# An antibody Fv against a Brevibacterium MGMT family protein

## The starting design

The starting design is an antibody Fv, with heavy (HC) and light (LC) variable domains, modelled against an MGMT family protein from Brevibacterium. Every structure and outcome here comes from computer prediction, not from experiment.

Target sequence: MKQHAEPDDERHLAVRDAVRSVPAGAVATYGDIGKMVGIGPRQAGRLVGMNADRAPWWRVVYADGSPATCHSGTAPSLLQAEGVGFDGTRVDMRAHRFANRVEDGTDDRVESDAHRQGRSATSAR

Starting design: VH: QVQLVQSGAEVKKPGSSVKVSCKASGGTFSKYSIIWVRQAPGQGLEWMGRIIIPRDTINYAQKFQGRVTITADKSTTTAYMELSSLRSEDTAVYYCARGGAFYPTRGLDDWGQGTLVTVSS VL: DIQMTQSPSTLSASVGDRVTITCRASQSVSSWLAWYQQKPGKAPKLLIYKASSLQSGVPSRFSGSGSGTEFTLTISSLQPDDFATYYCQQLYDVPHTFGQGTKLEIK

Co-folded model of the target and the binder:
Amino acid sequence: MKQHAEPDDERHLAVRDAVRSVPAGAVATYGDIGKMVGIGPRQAGRLVGMNADRAPWWRVVYADGSPATCHSGTAPSLLQAEGVGFDGTRVDMRAHRFANRVEDGTDDRVESDAHRQGRSATSAR
Amino acid sequence: QVQLVQSGAEVKKPGSSVKVSCKASGGTFSKYSIIWVRQAPGQGLEWMGRIIIPRDTINYAQKFQGRVTITADKSTTTAYMELSSLRSEDTAVYYCARGGAFYPTRGLDDWGQGTLVTVSS
Amino acid sequence: DIQMTQSPSTLSASVGDRVTITCRASQSVSSWLAWYQQKPGKAPKLLIYKASSLQSGVPSRFSGSGSGTEFTLTISSLQPDDFATYYCQQLYDVPHTFGQGTKLEIK
Repeated sequence: MKQHAEPDDERHLAVRDAVRSVPAGAVATYGDIGKMVGIGPRQAGRLVGMNADRAPWWRVVYADGSPATCHSGTAPSLLQAEGVGFDGTRVDMRAHRFANRVEDGTDDRVESDAHRQGRSATSAR
Repeated sequence: QVQLVQSGAEVKKPGSSVKVSCKASGGTFSKYSIIWVRQAPGQGLEWMGRIIIPRDTINYAQKFQGRVTITADKSTTTAYMELSSLRSEDTAVYYCARGGAFYPTRGLDDWGQGTLVTVSS
Repeated sequence: DIQMTQSPSTLSASVGDRVTITCRASQSVSSWLAWYQQKPGKAPKLLIYKASSLQSGVPSRFSGSGSGTEFTLTISSLQPDDFATYYCQQLYDVPHTFGQGTKLEIK
């Protein structure tokens, strides 16, 4: 039996479901996804990418509103088809960020990675 | 430490609707998912649907799509399940249960007491 | 949907026996499987989550194992309180389907 990291671990599935919760016409940042599942934005970004075949990855953007660059840069077209407005090359975050302060979606039975990794200046802008 | 208390038993006619409530106390309601599961007499457990409370994300089992509506009211910490167009095969005990919002993988560790719904002509 | 099939449907055993109940998924659910115990007239009670993690307050004679498509629940020495119906549930993707149940009866 292999003993290395599995693509279907608990956090992988939690990120899948957090991204699926972002409706068409809205975006979230990698920091927003991380806050929802209790991980840092860098790890959130990696796990969003690993879920690209089964979650709407294009709805996850950088803090400045820049779309993801993967999949040959198709995220802007997918967002525009969902009615997401742009200011230049960046999403109009004030209009479209899914963005309220969202309580950590974990409960008392699940320890978040942000707490395990110590205090990180993770931005949920 | 979460407690789920459901509304009382109901007797319904075919073609009508039933709305079962599930009031939660303890924990932080905004961090839950609430799952609805039914059990016909002498039968197994059947997953009906869930609501992920923080985001109002709802999933229904395909069998119930179009007949079931799941909602939640954060101000009263109460979830609801409404099943319409009732038939005799909808006679069952209906349970609500608590799961984690984005980490459902811990299973359903808090269950309501169940609500018997009897559909008879 | 992911189908969960339990075996056996009914199992007769005596106090003190070692009992094994199996659950098979129609596709991989990784380790995201829970086991429940249900007694007549009562809500189900969570026993095991993540295939092998024991829920708080559950006796250590209960254990779970498996991953992917095949899982087992084992009771190492059956007690009178253990005669009940047991269900598995996959928690990998919605709908989070249950197995059809295994009724454990006194021999």

Numbering is sequential along each chain, with no antibody scheme applied. Binder residues carry HC or LC; unprefixed residues are the target's.

HC F102 and HC Y103, in CDR3, rest against a helical surface including A14 and V37, while LC W32 and LC Y92 cover L13. LC D93 forms salt bridges with R16 and R20, and HC R55 lies across S21, M36, F98 and V102. The heavy chain also reaches the target's C-terminal stretch, from E103 to V110.

## The HC CDR3 loop

Problem: How does HC R106->N, in CDR3, compare with the starting design?

Solution: The mutant is expected to be a far weaker binder. The arginine hydrogen-bonds to the backbone of R109 and leans against V110, whereas with asparagine no reliable binding arrangement emerges. The shorter, neutral side chain may lack the necessary reach.

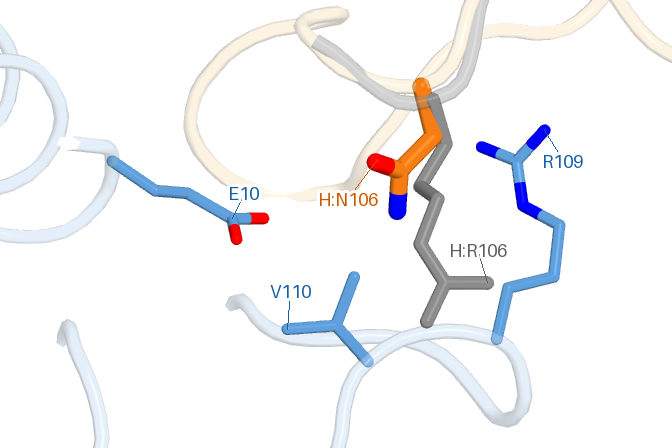
HC R106->N overlaid on the earlier pose near E10, R109 and V110, with the old side chain gray, the new one orange and target residues blue. In every panel, a dashed line is a polar contact in that particular model; the text follows the consensus of the predictions, so the two can differ.

Problem: What does HC G100->L do in the same loop?

Solution: It gives a better predicted binder and becomes the best design so far. Glycine only grazes D107 and R109, and leucine only grazes D107, so direct contact explains little.

The Fv repositions, and HC R106 gains a salt bridge with D113. HC F102 leaves G105, while HC G107 and HC D109 lose a backbone hydrogen bond and packing, respectively, with R109. Replacing a flexible glycine may favor a different loop shape.

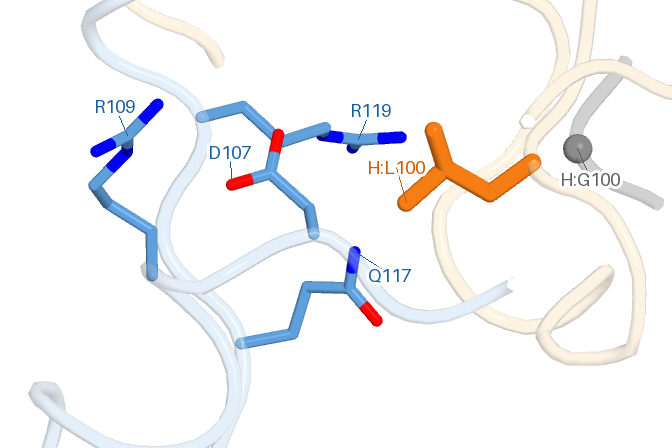
HC G100->L, with target residues D107, R109, Q117 and R119.

Problem: With HC L100 in place, what happens with HC R106->N?

Solution: This mutant is a far poorer predicted binder than the best design so far. The arginine now forms salt bridges with E10 and D113, which asparagine cannot make, and the mutant has no dependable placement. Results in both backgrounds suggest that a long, positive side chain suits this position.

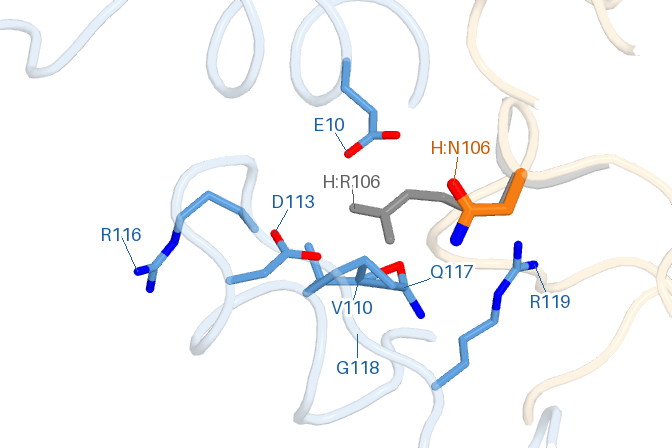
HC R106->N overlaid on the earlier pose, with E10, V110 and D113 among the target residues.

## LC CDR3 and the first two HC loops

Problem: How does LC D93->Y, in CDR3, fare?

Solution: A far weaker binder is expected. Aspartate pairs with R16 and R20, while the tyrosine mutant cannot be placed with confidence. A bulky, neutral ring is probably a poor substitute for a negative charge beside these arginines.

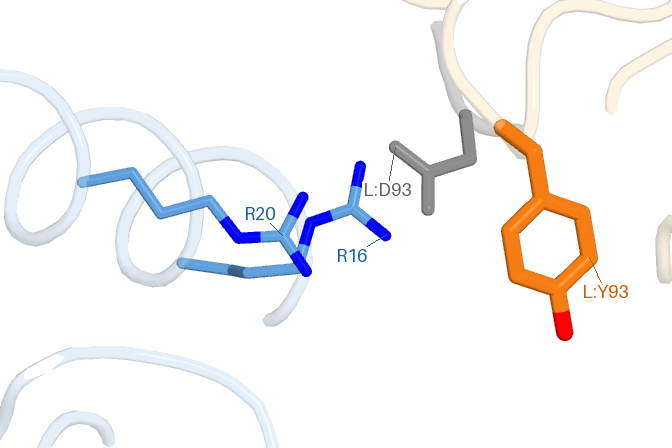
LC D93->Y overlaid on the earlier pose, beside R16 and R20.

Problem: What follows from the charge reversal HC R50->E, in CDR2?

Solution: The result is a much poorer predicted binder. The arginine only brushes D17, yet the modelled complex becomes unreliable with glutamate. A negative charge near D17 may be repelled, or the arginine may support the surrounding loops.

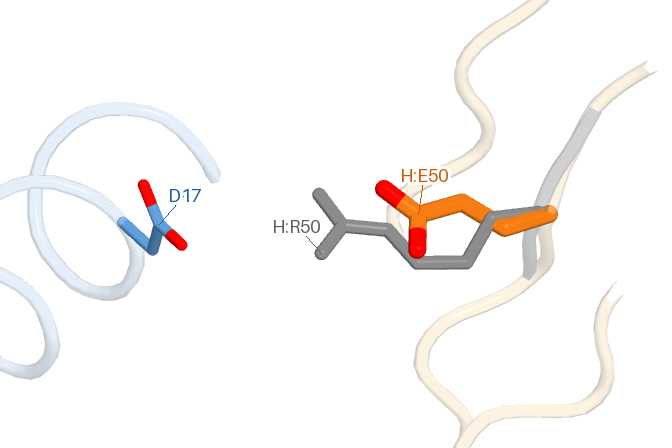
HC R50->E overlaid on the earlier pose, near D17.

Problem: What is the effect of HC S30->D, in CDR1?

Solution: It is expected to make a far weaker binder. The serine, hydrogen-bonded to E103 at the start, has no consistent partner in the best design so far, and the mutant finds no convincing fit. Lost contacts cannot explain this, though repulsion from the nearby acidic stretch might.

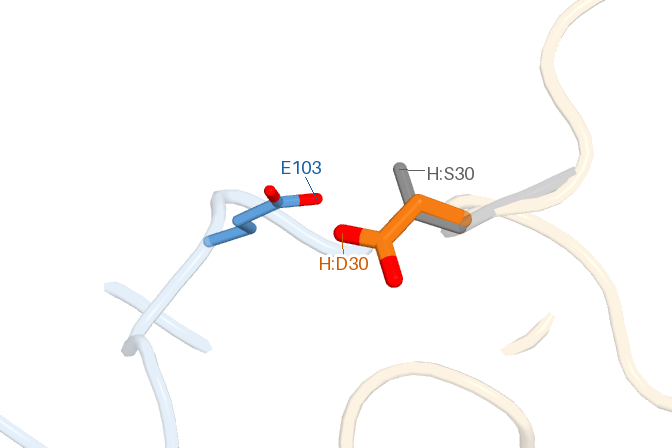
HC S30->D overlaid on the earlier pose, with E103.

Problem: And next door, what does HC K31->N do?

Solution: This too is a far poorer predicted binder. Lysine hydrogen-bonds to the backbone of T106; with asparagine, the Fv's position is uncertain. Lysine's length and charge plausibly suit a segment containing D104 and D107.

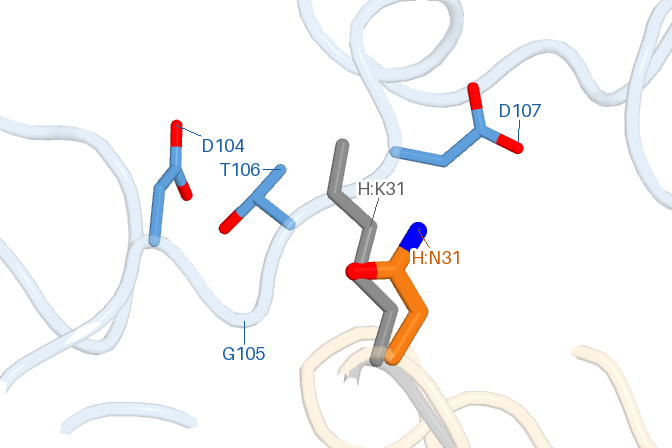
HC K31->N overlaid on the earlier pose, beside D104, G105, T106 and D107.

Problem: How does HC R55->N, in CDR2, compare?

Solution: The mutant is expected to be a far stronger binder, and it becomes the best design so far. Arginine lies against S21, M36 and F98. Asparagine keeps the F98 contact, gives up M36 and hydrogen-bonds to S21.

The Fv also settles differently, with HC F102 no longer resting on D17. A compact, neutral amide seems to fit here better than a long, charged chain, although the repositioning may contribute. Later mutants carry HC G100->L/R55->N.

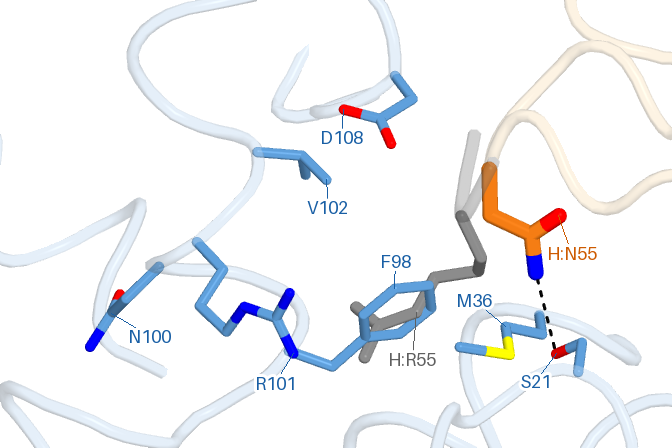
HC R55->N, with S21, M36 and F98 among the target residues.

Problem: What about the neighboring edit HC P54->K?

Solution: It yields a poorer predicted binder. Neither proline nor lysine engages the target consistently, and HC F102 regains its contact with D17. The contacts offer no clear cause; proline may help hold CDR2 in shape.

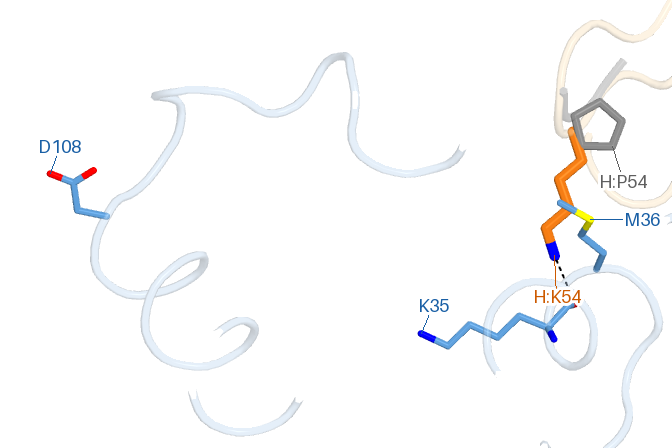
HC P54->K, with target residues K35, M36 and D108.

## Along the target's N-terminal helix

Problem: What does removing a hydroxyl with LC Y92->F, in CDR3, do?

Solution: Predicted binding is essentially unchanged, and the edit is not kept. Phenylalanine preserves the packing against L13 and the backbone hydrogen bond with R16, but loses tyrosine's hydrogen bond to R54. The hydroxyl therefore appears dispensable.

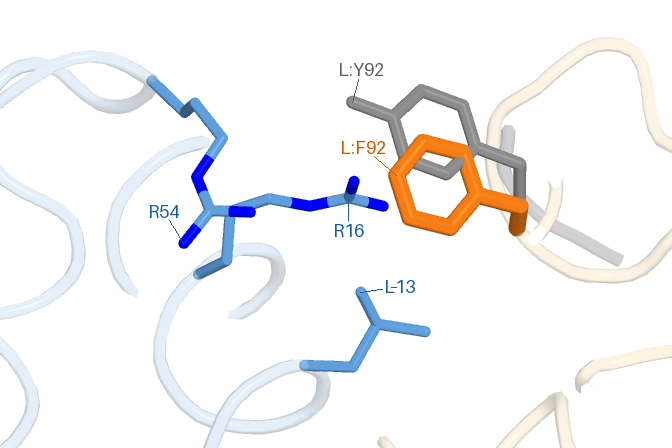
LC Y92->F, beside L13, R16 and R54.

Problem: How does HC Y103->R, in CDR3, fare?

Solution: This mutant is expected to be a weaker binder. Tyrosine nestles against E10, R11, A14 and V37 and hydrogen-bonds to the V37 backbone. Arginine retains that bond but loses the packing and brings a positive charge close to R11. The Fv moves, and HC R106 stops packing against E10. Poorer filling of the site and repulsion probably both matter.

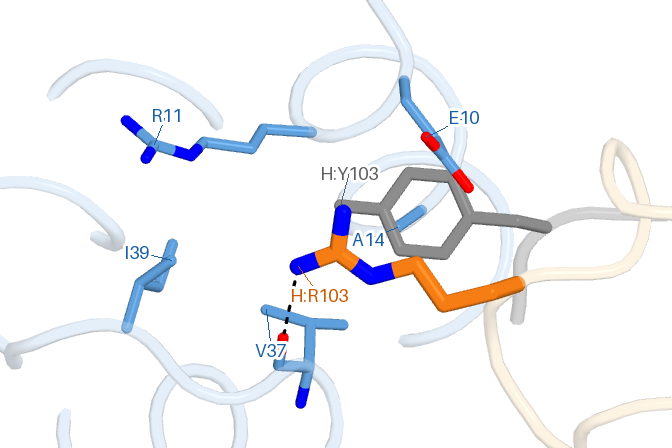
HC Y103->R, with E10, R11, A14, V37 and I39.

Problem: What happens with the smaller ring of LC W32->F, in CDR1?

Solution: It is about as good a predicted binder as the best design so far, which stays in place. Although the Fv shifts, phenylalanine covers D9, E10 and L13 as tryptophan does. Either aromatic ring seems sufficient.

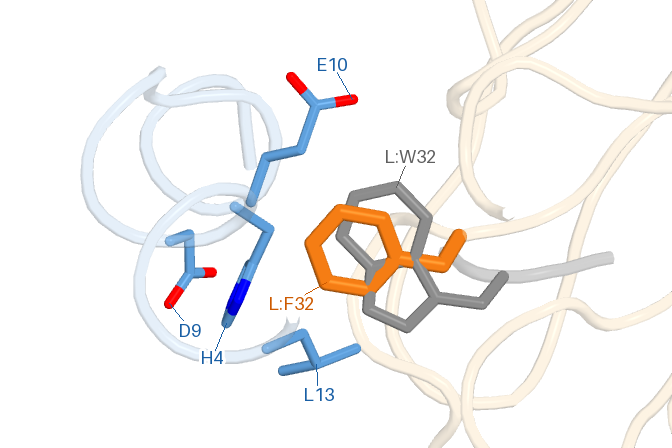
LC W32->F, with H4, D9, E10 and L13.

Problem: What is the effect of HC Y103->V?

Solution: A far poorer predicted binder results. Valine loses tyrosine's contacts with E10, R11, A14 and V37, including the backbone hydrogen bond, and touches L13 and D17 instead.

In the altered arrangement, HC R106 and LC K50 lose their salt bridges to E10, and HC R106 its packing there. New contacts, HC F102 with D17 and LC S30 and LC Y92 with D8, evidently do not compensate. Together with the arginine mutant, this suggests that the site needs both a broad ring and a hydrogen-bond donor that reaches V37.

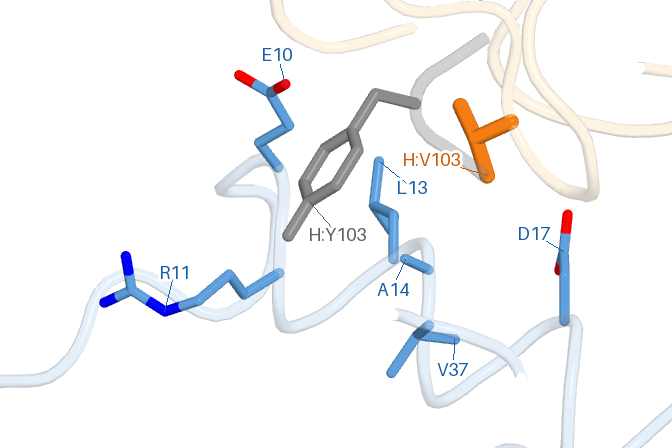
HC Y103->V, with E10, R11, L13, A14, D17 and V37.

Problem: How does HC T105->G, in CDR3, compare?

Solution: It is expected to be a weaker binder. Threonine hydrogen-bonds to E10, whereas glycine makes no lasting contact, and the Fv changes position. The missing hydroxyl and a looser backbone could each contribute.

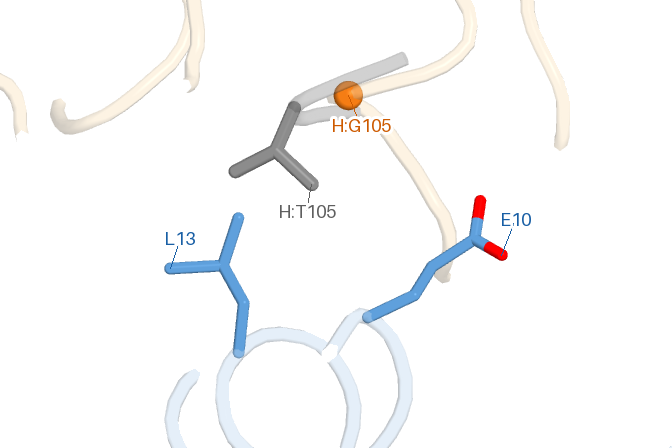
HC T105->G, near E10 and L13.

## The whole interface

The best design overall carries HC G100->L/R55->N. It is a far better predicted binder than the start, although its interface is modelled with only moderate confidence.

Final design: VH: QVQLVQSGAEVKKPGSSVKVSCKASGGTFSKYSIIWVRQAPGQGLEWMGRIIIPNDTINYAQKFQGRVTITADKSTTTAYMELSSLRSEDTAVYYCARGLAFYPTRGLDDWGQGTLVTVSS VL: DIQMTQSPSTLSASVGDRVTITCRASQSVSSWLAWYQQKPGKAPKLLIYKASSLQSGVPSRFSGSGSGTEFTLTISSLQPDDFATYYCQQLYDVPHTFGQGTKLEIK

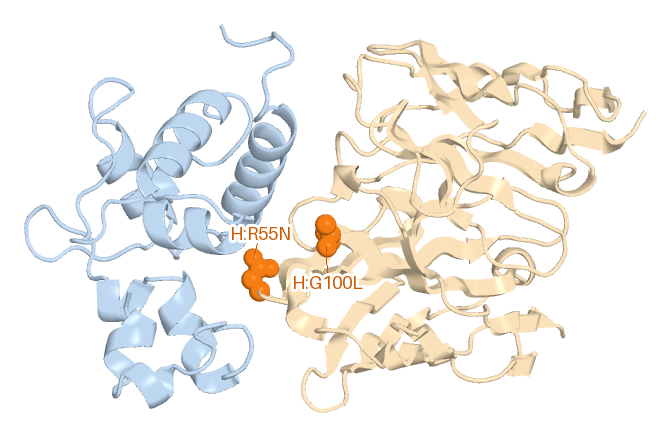
The final complex, with the target pale blue, the binder pale orange and the side chains changed by HC G100->L/R55->N as orange spheres.

The predictions favor a binder centered on the helical surface from D9 to S21, together with M36, V37 and F98. Aromatic rings carry much of the packing: HC F102 against A18, M36 and V37, and tyrosine at HC 103 between E10, R11, A14 and V37. Over L13, phenylalanine serves about as well as LC W32 or LC Y92, each tested separately.

Polar partners matter too. E10 is met by positive HC R106 and LC K50 and the hydroxyl of HC T105, and R20 by negative LC D93. S21 takes hydrogen bonds from HC T57 and from HC 55, where asparagine is much preferred to arginine. Leucine is favored over glycine at HC 100, probably indirectly.

The predictions argue against replacing the HC Y103 ring, neutralizing HC R106, HC K31 or LC D93, placing acids at HC 30 or HC 50, and exchanging HC P54 for lysine or HC T105 for glycine.